A surface made of exposed β-strands and loops poses a twofold chemical problem. Its backbone offers hydrogen bonds only to a partner in the right register, while its mixture of acidic and hydrophobic side chains calls for polar and nonpolar groups placed close together. The site considered here, on an SRPBCC family protein from Nocardioides sp., was such a surface, and the binder was a nanobody (VHH).

Target sequence: MPTVSRTFPVNPSPSAVIDYLKDFSHAEDWDPGTVSCTRQGQGPIVVGTKFHNVSKIAGVETELTYELTELTGSKLVFEGENESATSVDTITVVPHE

Starting nanobody: EVQLQASGGGFVQPGGSLRLSCAASGYTVSTNGVGWFRQAPGKEREFVSAIFSLPYERTYYADSVKGRFTISRDNSKNTVYLQMNSLRAEDTATYYCAPVEYGPSSGSGDDYDYWGQGTQVTVSS

Residues are numbered sequentially along each chain, not by an antibody scheme. All structures and outcomes were computed, so each change in binding is a prediction rather than a measurement.

In the starting model, the nanobody's CDR2 and adjoining framework ran alongside a target strand, with E57, T59, Y61 and D63 making backbone hydrogen bonds to target T90, V88, T86 and S84, respectively. CDR3 paired with a second stretch, around target K56 and A58. In each round, a script made one swap in the baseline, the best design up to that point.

## Round 1: Y56F

The CDR2 swap Y56F was predicted to weaken binding. The tyrosine had rested against target W30, D89, T90 and I91 and formed a hydrogen bond with D89. The phenylalanine variant could not be placed reliably. Because it kept the ring but lacked a hydrogen-bonding group, a polar link to the aspartate probably mattered. The starting design remained the baseline.

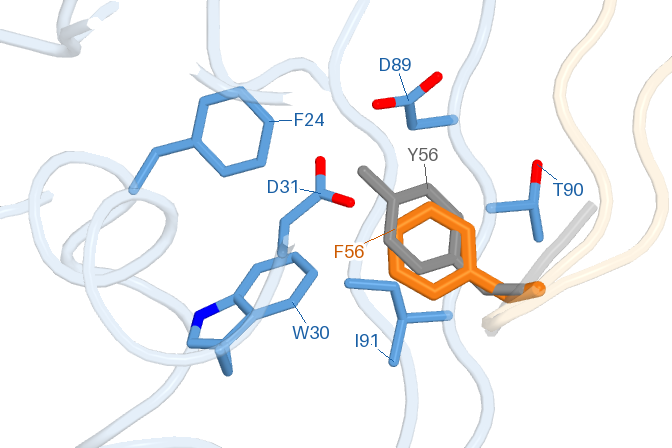
Y56F beside target F24, W30, D89 and I91, with the old side chain gray, the new one orange and target residues blue. In every panel, a dashed line is a polar contact in that particular model; the text goes by what most predictions agree on, which may be fewer bonds.

## Round 2: T59R

T59R, in CDR2, gave a large predicted gain. Threonine and arginine made the same backbone hydrogen bond to target V88, so the local contacts did not explain the improvement. Elsewhere, binder P55 now met target D31 and binder Y56 reached target F24, suggesting that the loop had settled differently. The swap was carried forward.

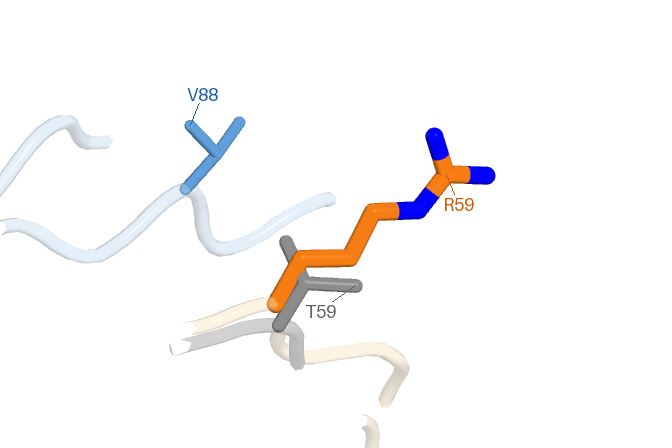
T59R shown with target V88.

## Round 3: R58E

With R58E, predicted affinity was much lower. This CDR2 arginine had lain against target D89, whereas the glutamate variant yielded no dependable binding geometry. Repulsion between neighbouring carboxylates was the likely cause, and the swap was discarded.

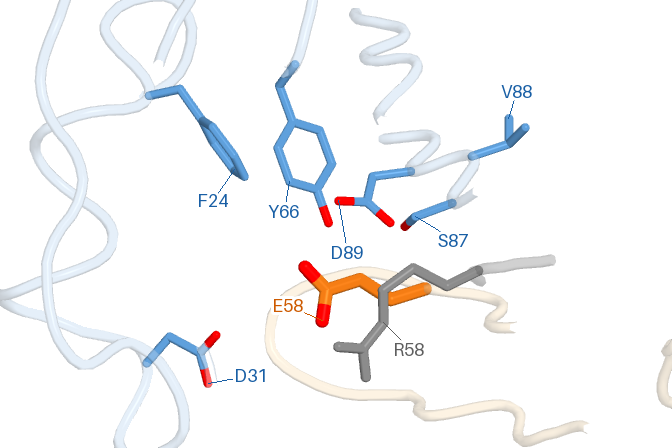
R58E with target residues including D31, Y66 and D89.

## Round 4: Y102R

In CDR3, Y102R was predicted to be strongly deleterious. The tyrosine had hydrogen-bonded to target D31 while also covering G33, S55, K56 and I57. Arginine can pair with an aspartate, yet no convincing complex emerged. Positive charge apparently could not replace the fit of the phenol ring, so tyrosine stayed.

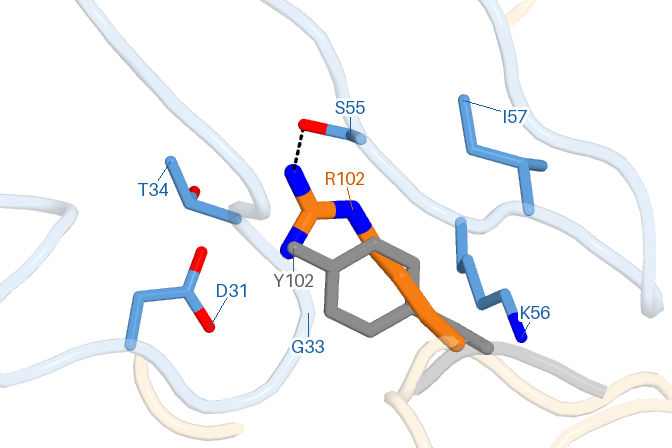
Y102R near target D31, G33, S55, K56 and I57.

## Round 5: R59M

R59M produced a predicted loss. Methionine preserved the CDR2 backbone bond to target V88, and binder D63 even gained a hydrogen bond to target T86. These contacts left the preference for arginine unexplained, although its charge may have acted at a distance on this acidic target. The baseline kept R59.

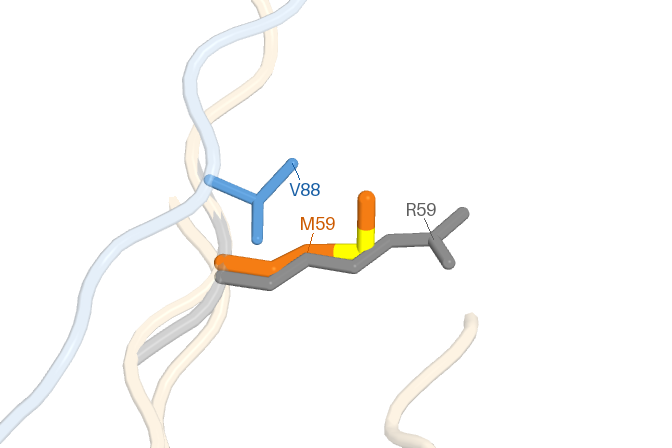
R59M alongside target V88.

## Round 6: E101D

Shortening a CDR3 side chain with E101D was predicted to be neutral. Both residues bonded to target A58 through the main chain, an interaction that need not depend on side-chain length. The swap was not adopted.

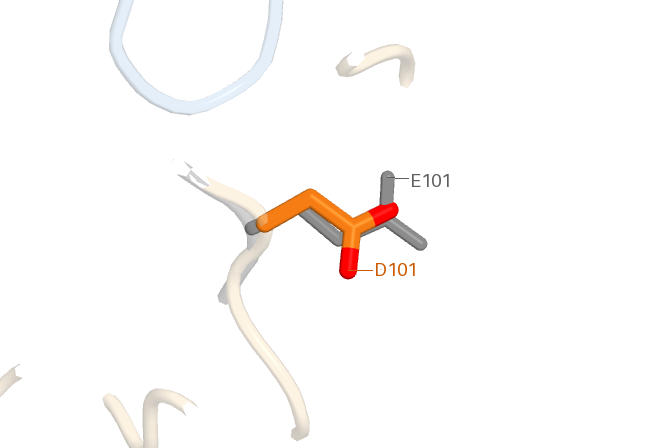
E101D, with no target residue near enough to be drawn.

## Round 7: Y56H

Y56H was predicted to strengthen binding. Histidine retained the hydrogen bond to target D89 and the packing against W30, D89 and I91, while exchanging contact with F24 for T90. Like tyrosine, and unlike phenylalanine, it combines a flat ring with hydrogen-bonding ability. The smaller ring may have served that role with an easier fit. H56 joined R59 in the baseline.

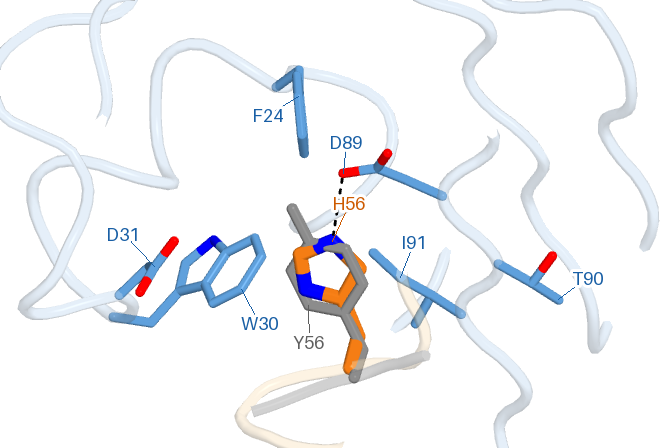
Y56H among target F24, W30, D89, T90 and I91.

## Round 8: F52Y

Adding a hydroxyl in CDR2 through F52Y caused a large predicted loss. Phenylalanine had pressed against target I57, but tyrosine instead hydrogen-bonded to the backbone of target A58. Binder D63 also lost its bond to the backbone of target A85. The new polar interaction seemed a poor trade for hydrophobic packing, and F52 was retained.

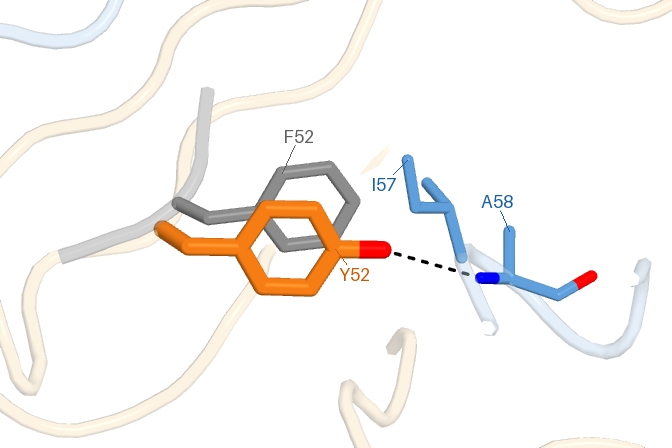
F52Y next to target I57 and A58.

## Round 9: E57L

E57L left predicted affinity essentially unchanged. Leucine maintained the CDR2 backbone bond to target T90 and added packing against that residue. The extra contact brought no evident benefit, suggesting that this position contributed mainly through strand pairing. The baseline kept glutamate.

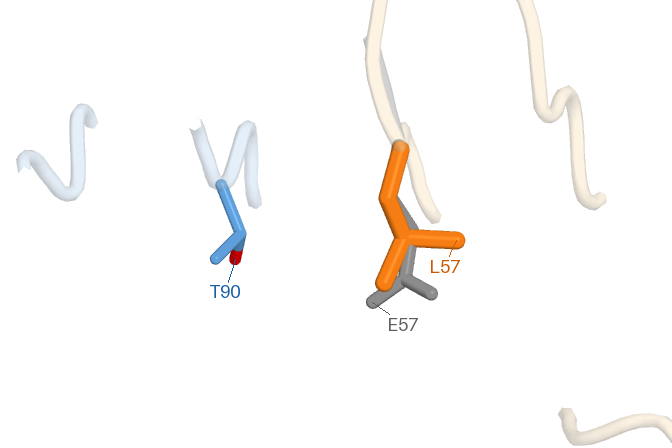
E57L shown with target T90.

## Round 10: Y102P

Y102P was predicted to weaken binding severely. The tyrosine had bonded to target D31 and lain across G33, S55 and I57, but the proline variant had no trustworthy placement. Proline lacks both the aromatic ring and the hydroxyl, and its constrained backbone may also have disturbed the pairing of the flanking CDR3 residues. It was rejected.

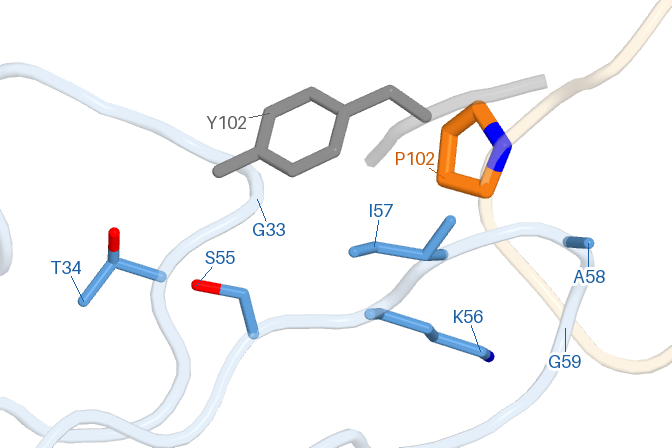
Y102P laid onto the earlier design's pose, near target G33, K56, I57 and A58.

## Round 11: Y102Q

After Y102Q, predicted affinity was far lower. Glutamine still touched target G33 and I57 but gave up contact with S55 and D31, including the hydrogen bond. Binder P55 gained contact with target P32, while binder D63 lost its bond to the target A85 backbone. A flexible amide seemingly had neither the reach nor the surface of tyrosine, and the baseline stood.

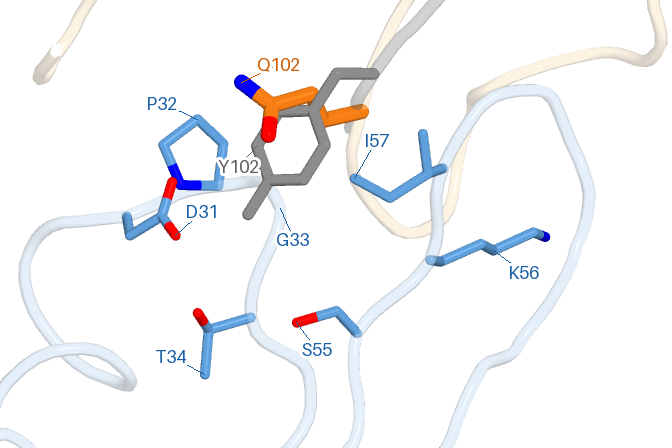
Y102Q with target D31, P32, G33, S55 and I57.

## Round 12: Y102K

Y102K brought a large predicted loss and was set aside. In place of tyrosine's defined seat between target D31 and I57, the model offered no reliable arrangement. Together with the arginine result, this suggested that a nearby aspartate was not enough to make the position suit a cation.

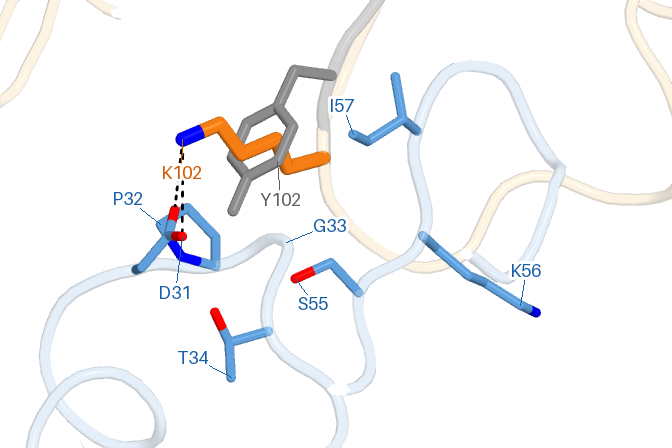
Y102K beside target D31, G33, S55 and I57.

## Round 13: R58K

The CDR2 swap R58K was predicted to be highly beneficial. In the baseline, arginine packed against target D89 and formed a salt bridge with it. Lysine preserved these interactions and added a hydrogen bond to target Y66. Its compact ammonium group probably reached both partners more readily than the broad guanidinium could, while keeping the positive charge that glutamate had reversed. K58 entered the baseline.

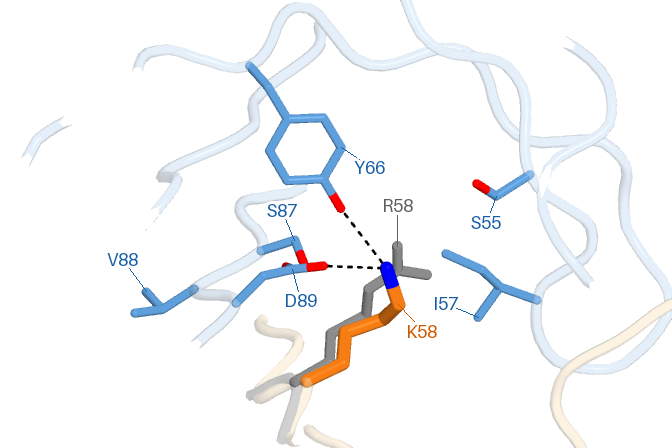
R58K among target S55, I57, Y66, S87 and D89.

## Round 14: G103L

G103L, in CDR3, was predicted to weaken binding greatly. Glycine had paired with the backbone of target K56, and with leucine the binding geometry became uncertain. A bulky side chain may have crowded the interface or disfavoured a conformation open to glycine, though this swap could not distinguish the two. Glycine stayed.

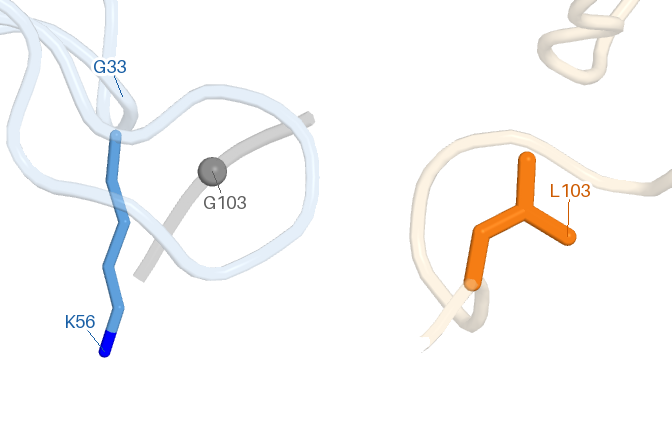
G103L laid onto the earlier design's pose, with target G33 and K56.

## Round 15: Y112F

Removing a CDR3 hydroxyl with Y112F made no appreciable difference to predicted binding. Neither ring engaged the target consistently, so there was presumably little to gain or lose. The baseline was unchanged.

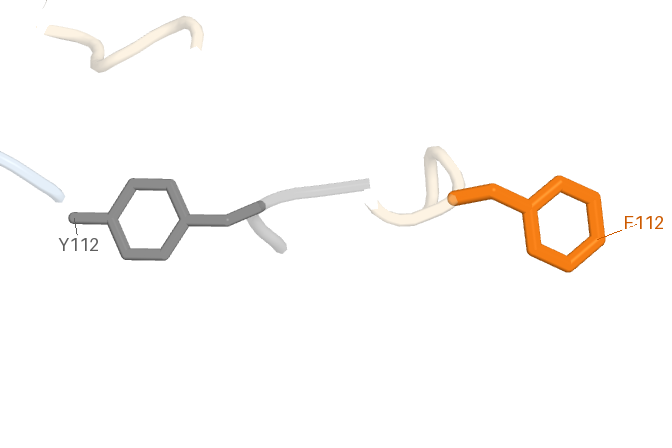
Y112F with the old binder laid onto the new pose and no target residue close enough to show.

## Round 16: S53T

S53T was predicted to be neutral. Although it adjoined F52 in the binder's CDR2, neither serine nor threonine made lasting contact with the target. The added methyl group appeared to be tolerated, but it was not carried forward.

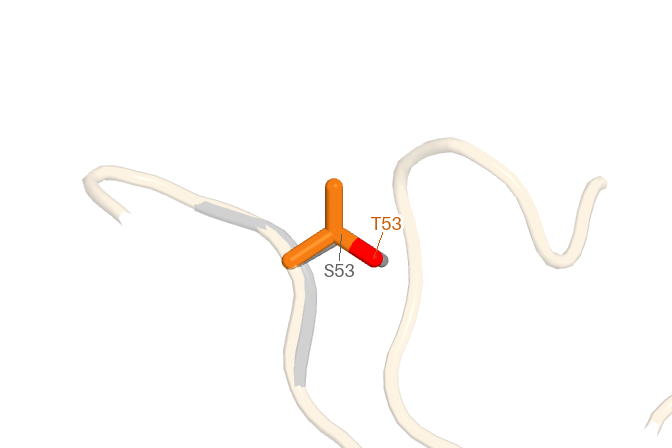
S53T, with no target residue within drawing distance.

## Round 17: P55L

The CDR2 swap P55L lowered predicted affinity. Proline had rested on target W30 and D31, whereas leucine met only W30. Binder V100 gained contact with target A58, but binder Y102 lost contact with target K56. Proline's compact, rigid ring may have held the loop in a shape that leucine could not maintain, and it was kept.

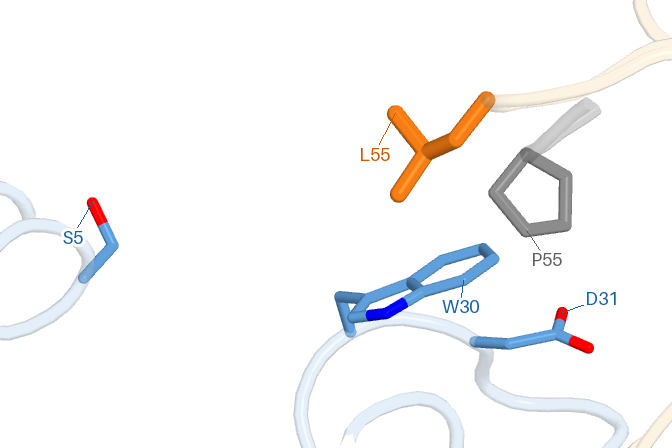
P55L near target S5, W30 and D31.

## Round 18: P55Q

P55Q resulted in a large predicted loss. Glutamine held neither target W30 nor D31 and found no other steady partner. Binder Y102 again parted from target K56, although binder Y60 gained contact with target L64. The order of proline, leucine and glutamine suggested that nonpolar contact with the tryptophan mattered alongside loop shape. The swap was dropped.

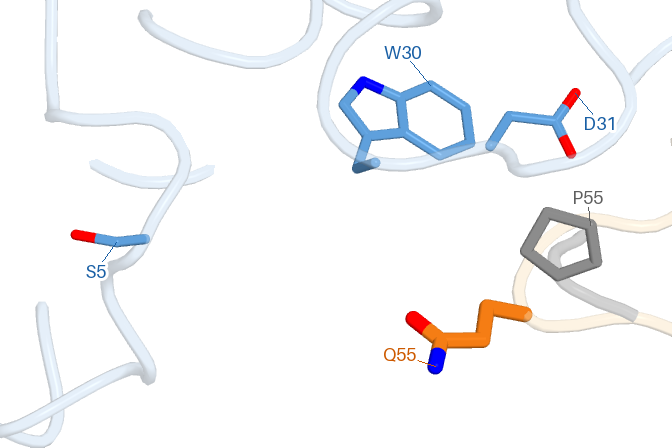
P55Q near target S5, W30 and D31.

## The resulting design

The best design carried Y56H, R58K and T59R, all in CDR2. Its interface was modelled with confidence, and its predicted affinity was much higher than that of the starting nanobody.

Final sequence: EVQLQASGGGFVQPGGSLRLSCAASGYTVSTNGVGWFRQAPGKEREFVSAIFSLPHEKRYYADSVKGRFTISRDNSKNTVYLQMNSLRAEDTATYYCAPVEYGPSSGSGDDYDYWGQGTQVTVSS

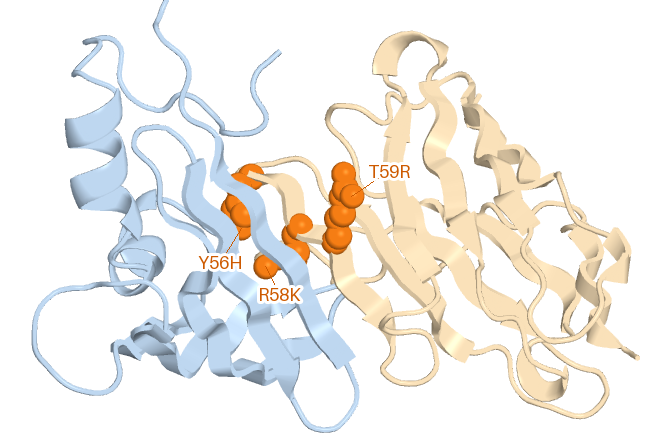
The whole final complex, with the target pale blue, the binder pale orange and the side chains that differ from the start as orange spheres.

## What the predictions favoured

The favoured interface rested on backbone pairing, from binder positions 57, 59, 61 and 63 to the target's S84–T90 stretch, and from binder positions 101 and 103 to target A58 and K56. Positions 57 and 101 tolerated the swaps tried, as did 53 and 112, which lacked steady contacts. Backbone pairing did not always leave the side chain free, however: position 103 favoured glycine over leucine, and position 59 favoured arginine for reasons the contacts did not reveal. Binder framework residues Y60, Y61, D63 and K66 also met the target but were never varied.

Around target D89, the predictions favoured a hydrogen-bonding ring at binder position 56, preferably histidine, and a positive charge at 58, preferably a lysine that also reached target Y66. They favoured nonpolar packing from binder F52 onto target I57 and from binder P55 onto target W30. At binder position 102, tyrosine spanned target D31 to I57 and far outperformed every replacement tried.

The changes to avoid, by the same predictions, were an acid at binder position 58, a ring without a polar group at 56, an added hydroxyl at 52, bulk at 103, and the loss of P55, R59 or Y102.